The starting design is an 82-residue minibinder whose four helices all touch the target, a MarR-type helix-turn-helix protein from Curtobacterium. Every structure and binding effect described here is computed, and none has been measured.

Target: MDGHGGRQVRPRPRTRPRTEAGVAAIAGLEVLAASVHAADDVALRKLDLRPTDALALLHVVQAAAADRPLSPTALASRLQITTAAVTKLVDRLSRAGRAERQPNPRDRRGIVVVPSASAPEELDRAYGHITTPLIRIIDELTDDEAEVVARFADRLGTAIRHGL

Starting design: RNPALRIAIIAILFPDTPAGLLAINQLLRGADPELARAWDDLQDALARRGRPDDLSEFTRFAIENKGDDPRDVFRRFARRLR

Backbone model:
């Protein structure tokens, strides 16, 4: 084994990291996951939205910002839910004053979902305690550091997904 | 700064979460509506295809093309998914 907690030729499966750095990394990821979960719960309570409804509103806001507002069918596809489910979801957002159906500006027979004018600011206020530090810290990474983080996340996510 | 690489990190660490999506939206806000449009088109392509490994493939593509214009990175990968 080398001095960084060693790699072993053909190691047996482990339930724990072998190095102090590996232990610290796993501990940090666990704290991060718990922190994000807790902060998301706070944001959802502030918005008074279901998790799926908040996610839908974010897609609606993003699409409007791209000048490509989503049809209900496209929104259902983004959320991986049925057309019946997205109909009820859009009704809930409309009753809450967060979004509404409008004629498609490129096809008056079509319908798009458009966010309220205040929805972007409401989302920013509710999630700012997560997004502000996330953006600051990710921007502070060099491209080399970002590549290491990206490769790690990709390798772990792929291994977990393929082991399911 | 490479926004495609940073967006890939957020997307893979916080997949399909309000916090992750909002962070990406905030990174894309500003004077470049073409970047936001390219990302939106890529999200649509990912959703239509719905393959679990597509986000991983995007991450690798973003790493391999980290010196390129992020609008082109998003557009090229979206075409690949079609």
């Amino acid at each position: 084994m080398d001095g960084h907690g060693g790699r072993q030729v053909r190691p047996r499966p482990r339930t724990r990291p072998r190095t102090e750095a590996g232990v610290a990394a796993i501990a940090g990821l666990e704290v991060l996951a718990a922190s994000v979960h807790a902060a998301d719960d706070v944001a959802l309570r502030k918005l008074d939205l279901r998790p799926t409804d908040a996610l839908a509103l974010l897609h609606v806001v993003q699409a409007a910002a791209a000048d490509r507002p989503l049809s209900p069918t496209a929104l259902a596809s983004r959320l991986q839910i049925t057309t019946a489910a997205v109909t009820k979801l859009v009704d809930r957002l409309s009753r809450a004053g967060r979004a509404e159906r409008q004629p498609n500006p490129r096809d008056r027979r079509g319908i798009v979902v458009v966010p309220s004018a205040s929805a972007p600011e409401e989302l920013d206020r509710a999630y700012g305690h997560i997004t502000t530090p996330l953006i600051r810290i990710i921007d502070e990474l060099t491209d080399d550091e970002a590549e290491v983080v990206a490769r790690f996340a990709d390798r772990l996510g792929t291994a977990i997904r393929h082991g399911l | 700064r490479n926004p495609a690489l940073r967006i890939a990190i957020i997307a893979i660490l916080f997949p399909d979460t309000p916090a992750g999506l909002l962070a990406i939206n905030q990174l894309l806000r500003g004077a470049d509506p073409e970047l936001a449009r390219a990302w939106d088109d890529l999200q649509d392509a990912l959703a239509r295809r719905g393959r679990p490994d597509d986000l991983s493939e995007f991450t690798r593509f973003a790493i391999e093309n980290k010196g390129d214009d992020p609008r082109d990175v998003f557009r090229r990968f979206a075409r690949r998914l079609r």

Binder helix 2 lies along a largely hydrophobic surface formed by target L55, L58, Y127, T131 and I135. Helix 1 rests on target I138, A146, A150 and A153, helix 3 faces target R68 and R78, and helix 4 makes polar contacts with target D154, T158 and R161.

The first mutant is D41->E, in binder helix 3, where the aspartate forms a salt bridge with target R68. With this mutation, the binder is predicted to bind more strongly. The glutamate lies against R68 without the salt bridge, while binder W39 gains a hydrogen bond to target Q62. The longer side chain may let the helix settle differently, though the contacts offer no clear explanation. E41 is carried forward.

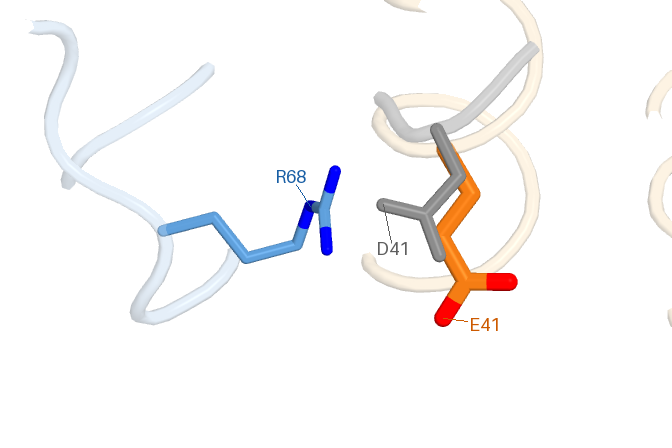
D41->E beside target R68, with the old side chain in gray, the new one in orange and the target in blue. Each close-up shows one of several predicted models, with close polar atoms joined by dashes; the description keeps to bonds found in a majority of the models.

Next come N2->R, I9->M, I10->F and D53->I together. Binder N2 grazes target D143, I9 and I10 rest on target A146, A150 and I138, and D53 bonds to target R161 and H162. The predicted result is a large loss of binding. R2 gains a salt bridge and M9 and F10 touch more hydrophobic surface, but I53 makes no lasting contact. Losing those polar bonds or crowding helix 1 could be responsible; the mutant cannot separate them.

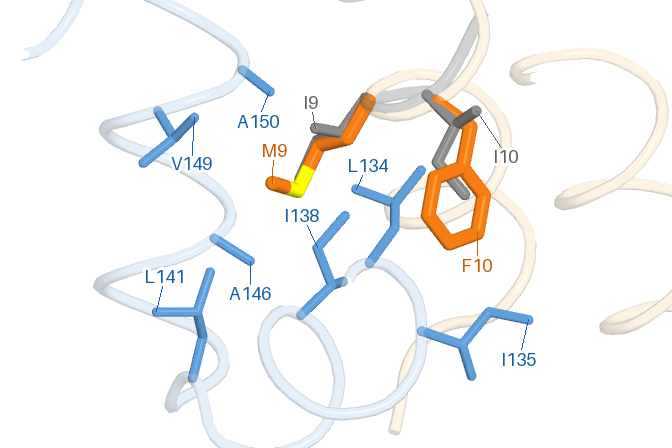
I9->M and I10->F among target L134, I135, I138, L141, A146, V149 and A150.

K66->R changes a binder loop lysine that pairs with target D144 and E147. Predicted affinity stays about level. Arginine keeps both salt bridges and adds a hydrogen bond to the backbone of target D143, so either positive side chain seems to serve. The lysine stays.

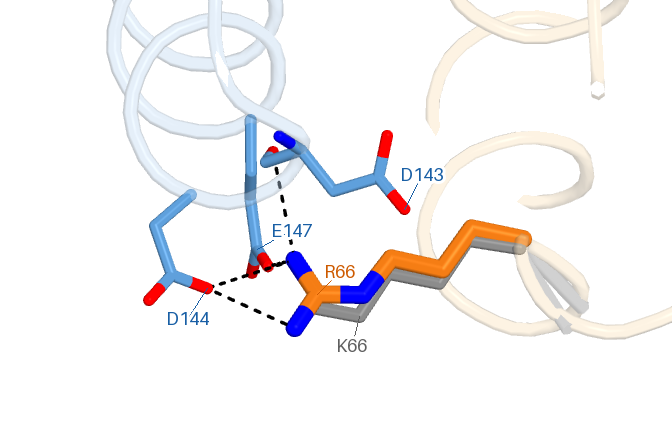
K66->R with target D143, D144 and E147.

L22->F sits in binder helix 2, where leucine contacts target L58, L123, Y127 and T131. The mutant is modelled as holding the target better than the best design so far. The ring keeps those partners and reaches target D124 and G128 as well. Glycine has no side chain, which probably leaves a hollow that phenylalanine fills more completely. F22 is kept.

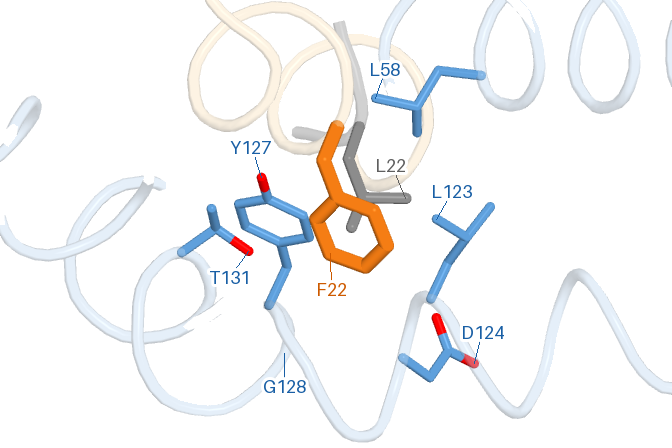
L22->F among target L58, L123, D124, Y127, G128 and T131.

A19->I enlarges a nearby binder alanine that touches target Y127 and hydrogen-bonds through its backbone to target D40. So edited, the binder is expected to bind about as strongly. Isoleucine adds contacts with target V36, A39 and D40, but binder L21 loses target L55, so the gains may be offset. The mutation is not adopted.

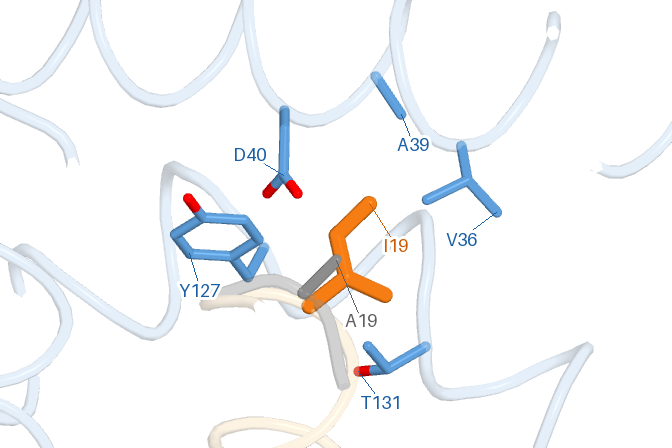
A19->I with target V36, A39, D40, Y127 and T131.

R37->W replaces a helix 3 arginine that leans on target A66. This variant is predicted to bind less tightly than the best design so far. Tryptophan keeps that contact and hydrogen-bonds to the A66 backbone, but binder D40 loses its salt bridge to target R68. The bulky ring plausibly disturbs this charged patch, and R37 stays.

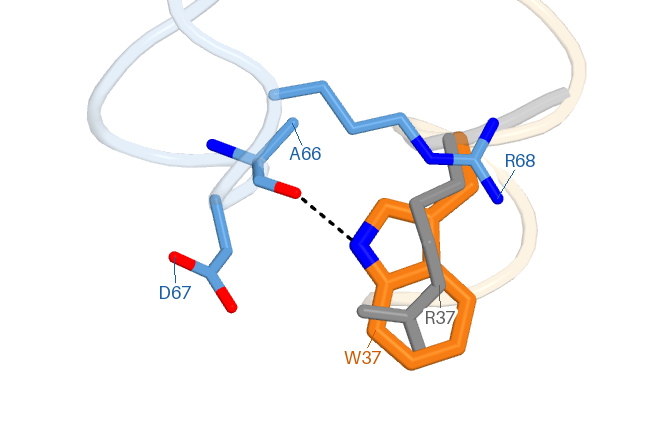
R37->W beside target A66, D67 and R68.

L28->G removes a helix 2 side chain that only brushes target Q62. After this mutation, computed binding is weaker. Glycine makes no lasting contact, and binder F22 and N25 lose contacts with target G128 and L58 respectively. Since glycine favors helices poorly, the leucine, which is retained, probably matters more for holding helix 2 in shape than for touching the target.

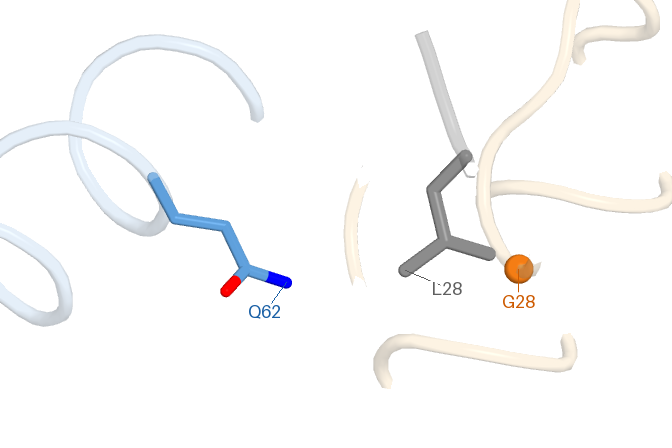
L28->G near target Q62.

Another mutant combines R6->V, P18->R, L28->Y and K66->R. Binder R6 bonds to the backbone of target I138 and L141 and pairs with target D143, while P18 sits against target D40, A54, L55 and Y127. L28 skims target Q62, and K66 pairs with target D144 and E147. The models show a large drop in binding. V6 loses all the arginine's polar bonds, Y28 has no stable partner, and R66 pairs only with E147. R18 reaches target D40 but pushes a charge among target L44, L55 and L58. Positions 6 and 18 are plausible culprits, though neither is isolated.

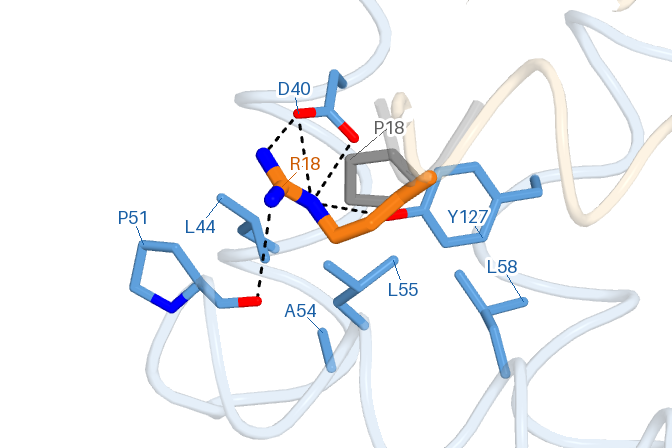
P18->R among target D40, L44, P51, A54, L55, L58 and Y127.

I12->E puts a charge in binder helix 1, where isoleucine rests on target A153 and D154. Predicted affinity is essentially unchanged. Glutamate forms a salt bridge with target R161, but binder D53 loses its own, and the new carboxylate sits near the like charge of D154. This looks like an even trade, and it is not adopted.

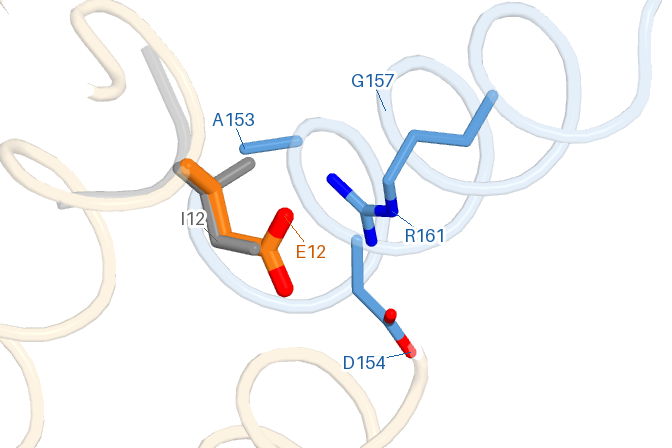
I12->E with target A153, D154, G157 and R161.

L21->Q makes a helix 2 position polar where it contacts target L55, L58 and H59. The mutant is expected to stick about as well as the best design so far. Glutamine keeps the same neighbors, suggesting that reach matters here more than strict hydrophobicity. The leucine remains.

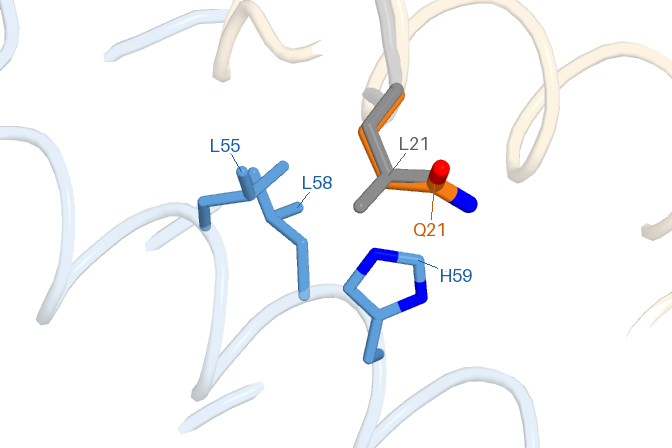
L21->Q against target L55, L58 and H59.

I12->E and A19->I then return alongside P33->R and A36->L. Binder I12 and A19 sit as before, on target A153 and D154 and on target D40 and Y127. In helix 3, P33 has no lasting contact and A36 just reaches target A66. With these mutations, the binder is predicted to bind more strongly. E12 again pairs with target R161, and I19 now reaches target I130 and T131. L36 covers target A65 and A66, R33 makes only glancing contact, and binder R37 gains a salt bridge to target D67. Because the first two mutations were neutral alone, the helix 3 pair or the combination may be responsible. All four are carried forward.

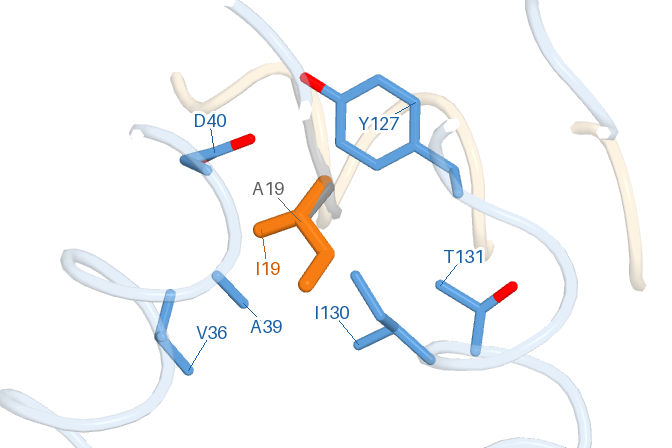
A19->I among target V36, A39, D40, Y127, I130 and T131.

E41->Y revisits the binder glutamate, which by now only grazes target R68. This variant is predicted to bind about as well as the best design so far. Tyrosine finds no consistent partner, so a direct bond from position 41 seems dispensable, and its advantage with glutamate over aspartate remains unexplained. E41 stays.

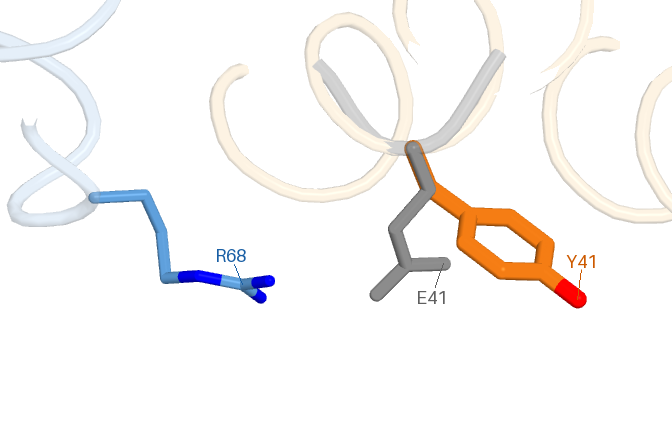
E41->Y near target R68.

I10->L, P18->L, L36->M and Q43->R arrive together. Binder I10 touches target I138, P18 sits on target D40, P51, A54 and L55, L36 covers target A65 and A66, and Q43 lies along target R78. Predicted binding weakens. L10 and L18 reach more hydrophobic surface and M36 keeps the same partners, but binder I19 and L21 lose contacts, and R43 brings a positive charge close to R78. That repulsion, or a larger residue 18 displacing helix 2, could account for the loss.

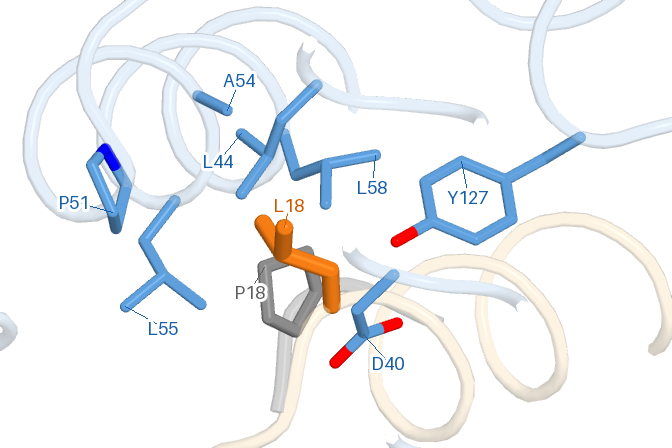
P18->L among target D40, L44, P51, A54, L55, L58 and Y127.

D40->S shortens the binder aspartate that forms salt bridges with target R68 and R78. Computed affinity holds roughly steady. Serine hydrogen-bonds to both arginines, which apparently compensates for the missing charge. The aspartate is retained.

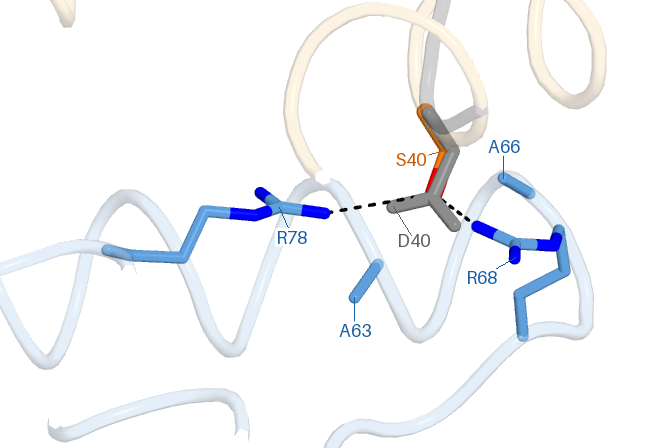
D40->S with target A63, A66, R68 and R78.

Q26->E charges a helix 2 glutamine that hydrogen-bonds to target T131 and T132 and touches target I135. The mutant is modelled as binding about as well as the best design so far. Glutamate keeps I135, loses both hydrogen bonds and approaches the like charge of target D124. The contacts do not explain why this costs so little, and Q26 stays.

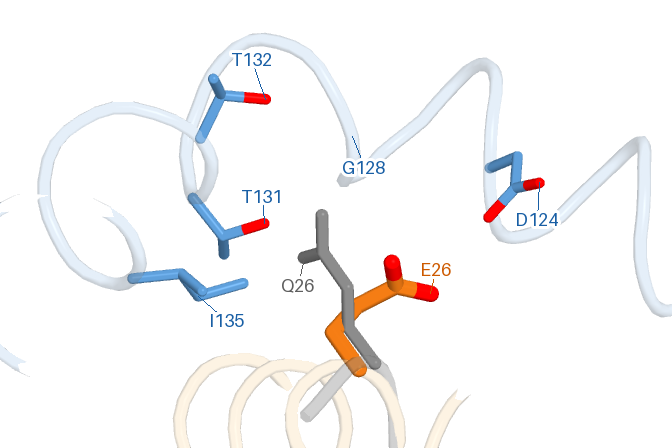
Q26->E with target D124, G128, T131, T132 and I135.

A further mutant carries E12->M, L13->Y, I19->L and Q43->D. Binder E12 pairs with target R161, L13 touches target A153, I19 contacts target D40, Y127, I130 and T131, and Q43 lies on target R78. Binding is expected to be about as strong as before. M12 gives up R161, which binder D53 regains, and Y13 hydrogen-bonds to the backbone of target V149. L19 touches less, while D43 forms a salt bridge with R78. Gains and losses may cancel, and none of these is kept.

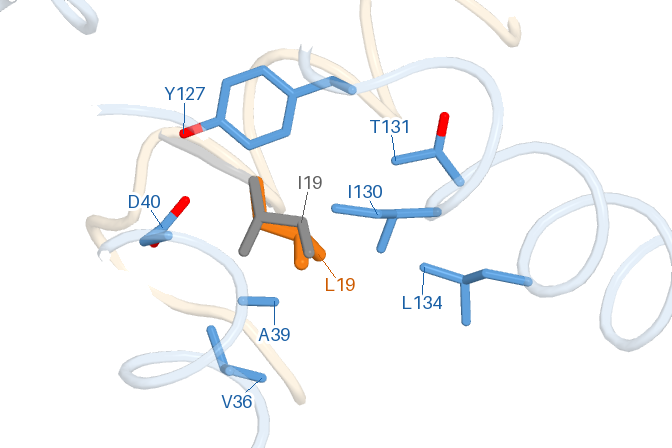
I19->L among target V36, A39, D40, Y127, I130, T131 and L134.

The best design overall carries I12->E, A19->I, L22->F, P33->R, A36->L and D41->E. Its interface is modelled with confidence, and it is predicted to bind far better than the start.

Final design: RNPALRIAIIAELFPDTPIGLFAINQLLRGADRELLRAWDELQDALARRGRPDDLSEFTRFAIENKGDDPRDVFRRFARRLR

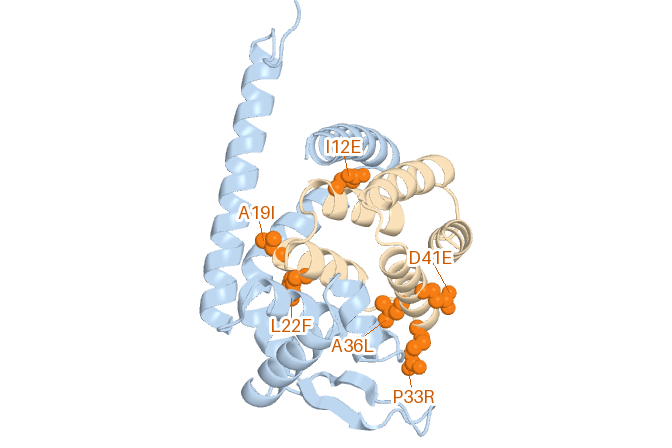
The final complex, with the target in pale blue, the binder in pale orange and the side chains that differ from the start as orange spheres.

The predictions favor a binder built around a well-shaped helix 2, with phenylalanine at 22 filling the space by target Y127 and G128 and leucine at 28 supporting the helix. Position 19 accepts alanine or a larger aliphatic residue, and 21 takes leucine or glutamine. Around that core, they favor aliphatic residues at binder 9 and 10, positive side chains at 6 and 66 facing target D143, D144 and E147, and an acid at 12 or 53 for target R161. On helix 3, the preferred arrangement has leucine at 36, arginine at 37, aspartate or serine at 40 between target R68 and R78, and glutamate or tyrosine at 41.

They disfavor glycine at binder 28 and tryptophan at 37. Less certainly, since these changes came only in groups, they argue against replacing P18 with something larger, stripping the polar groups from R6 or D53, or placing a positive charge beside target R78. Extra contacts alone are a poor guide to predicted affinity on this surface.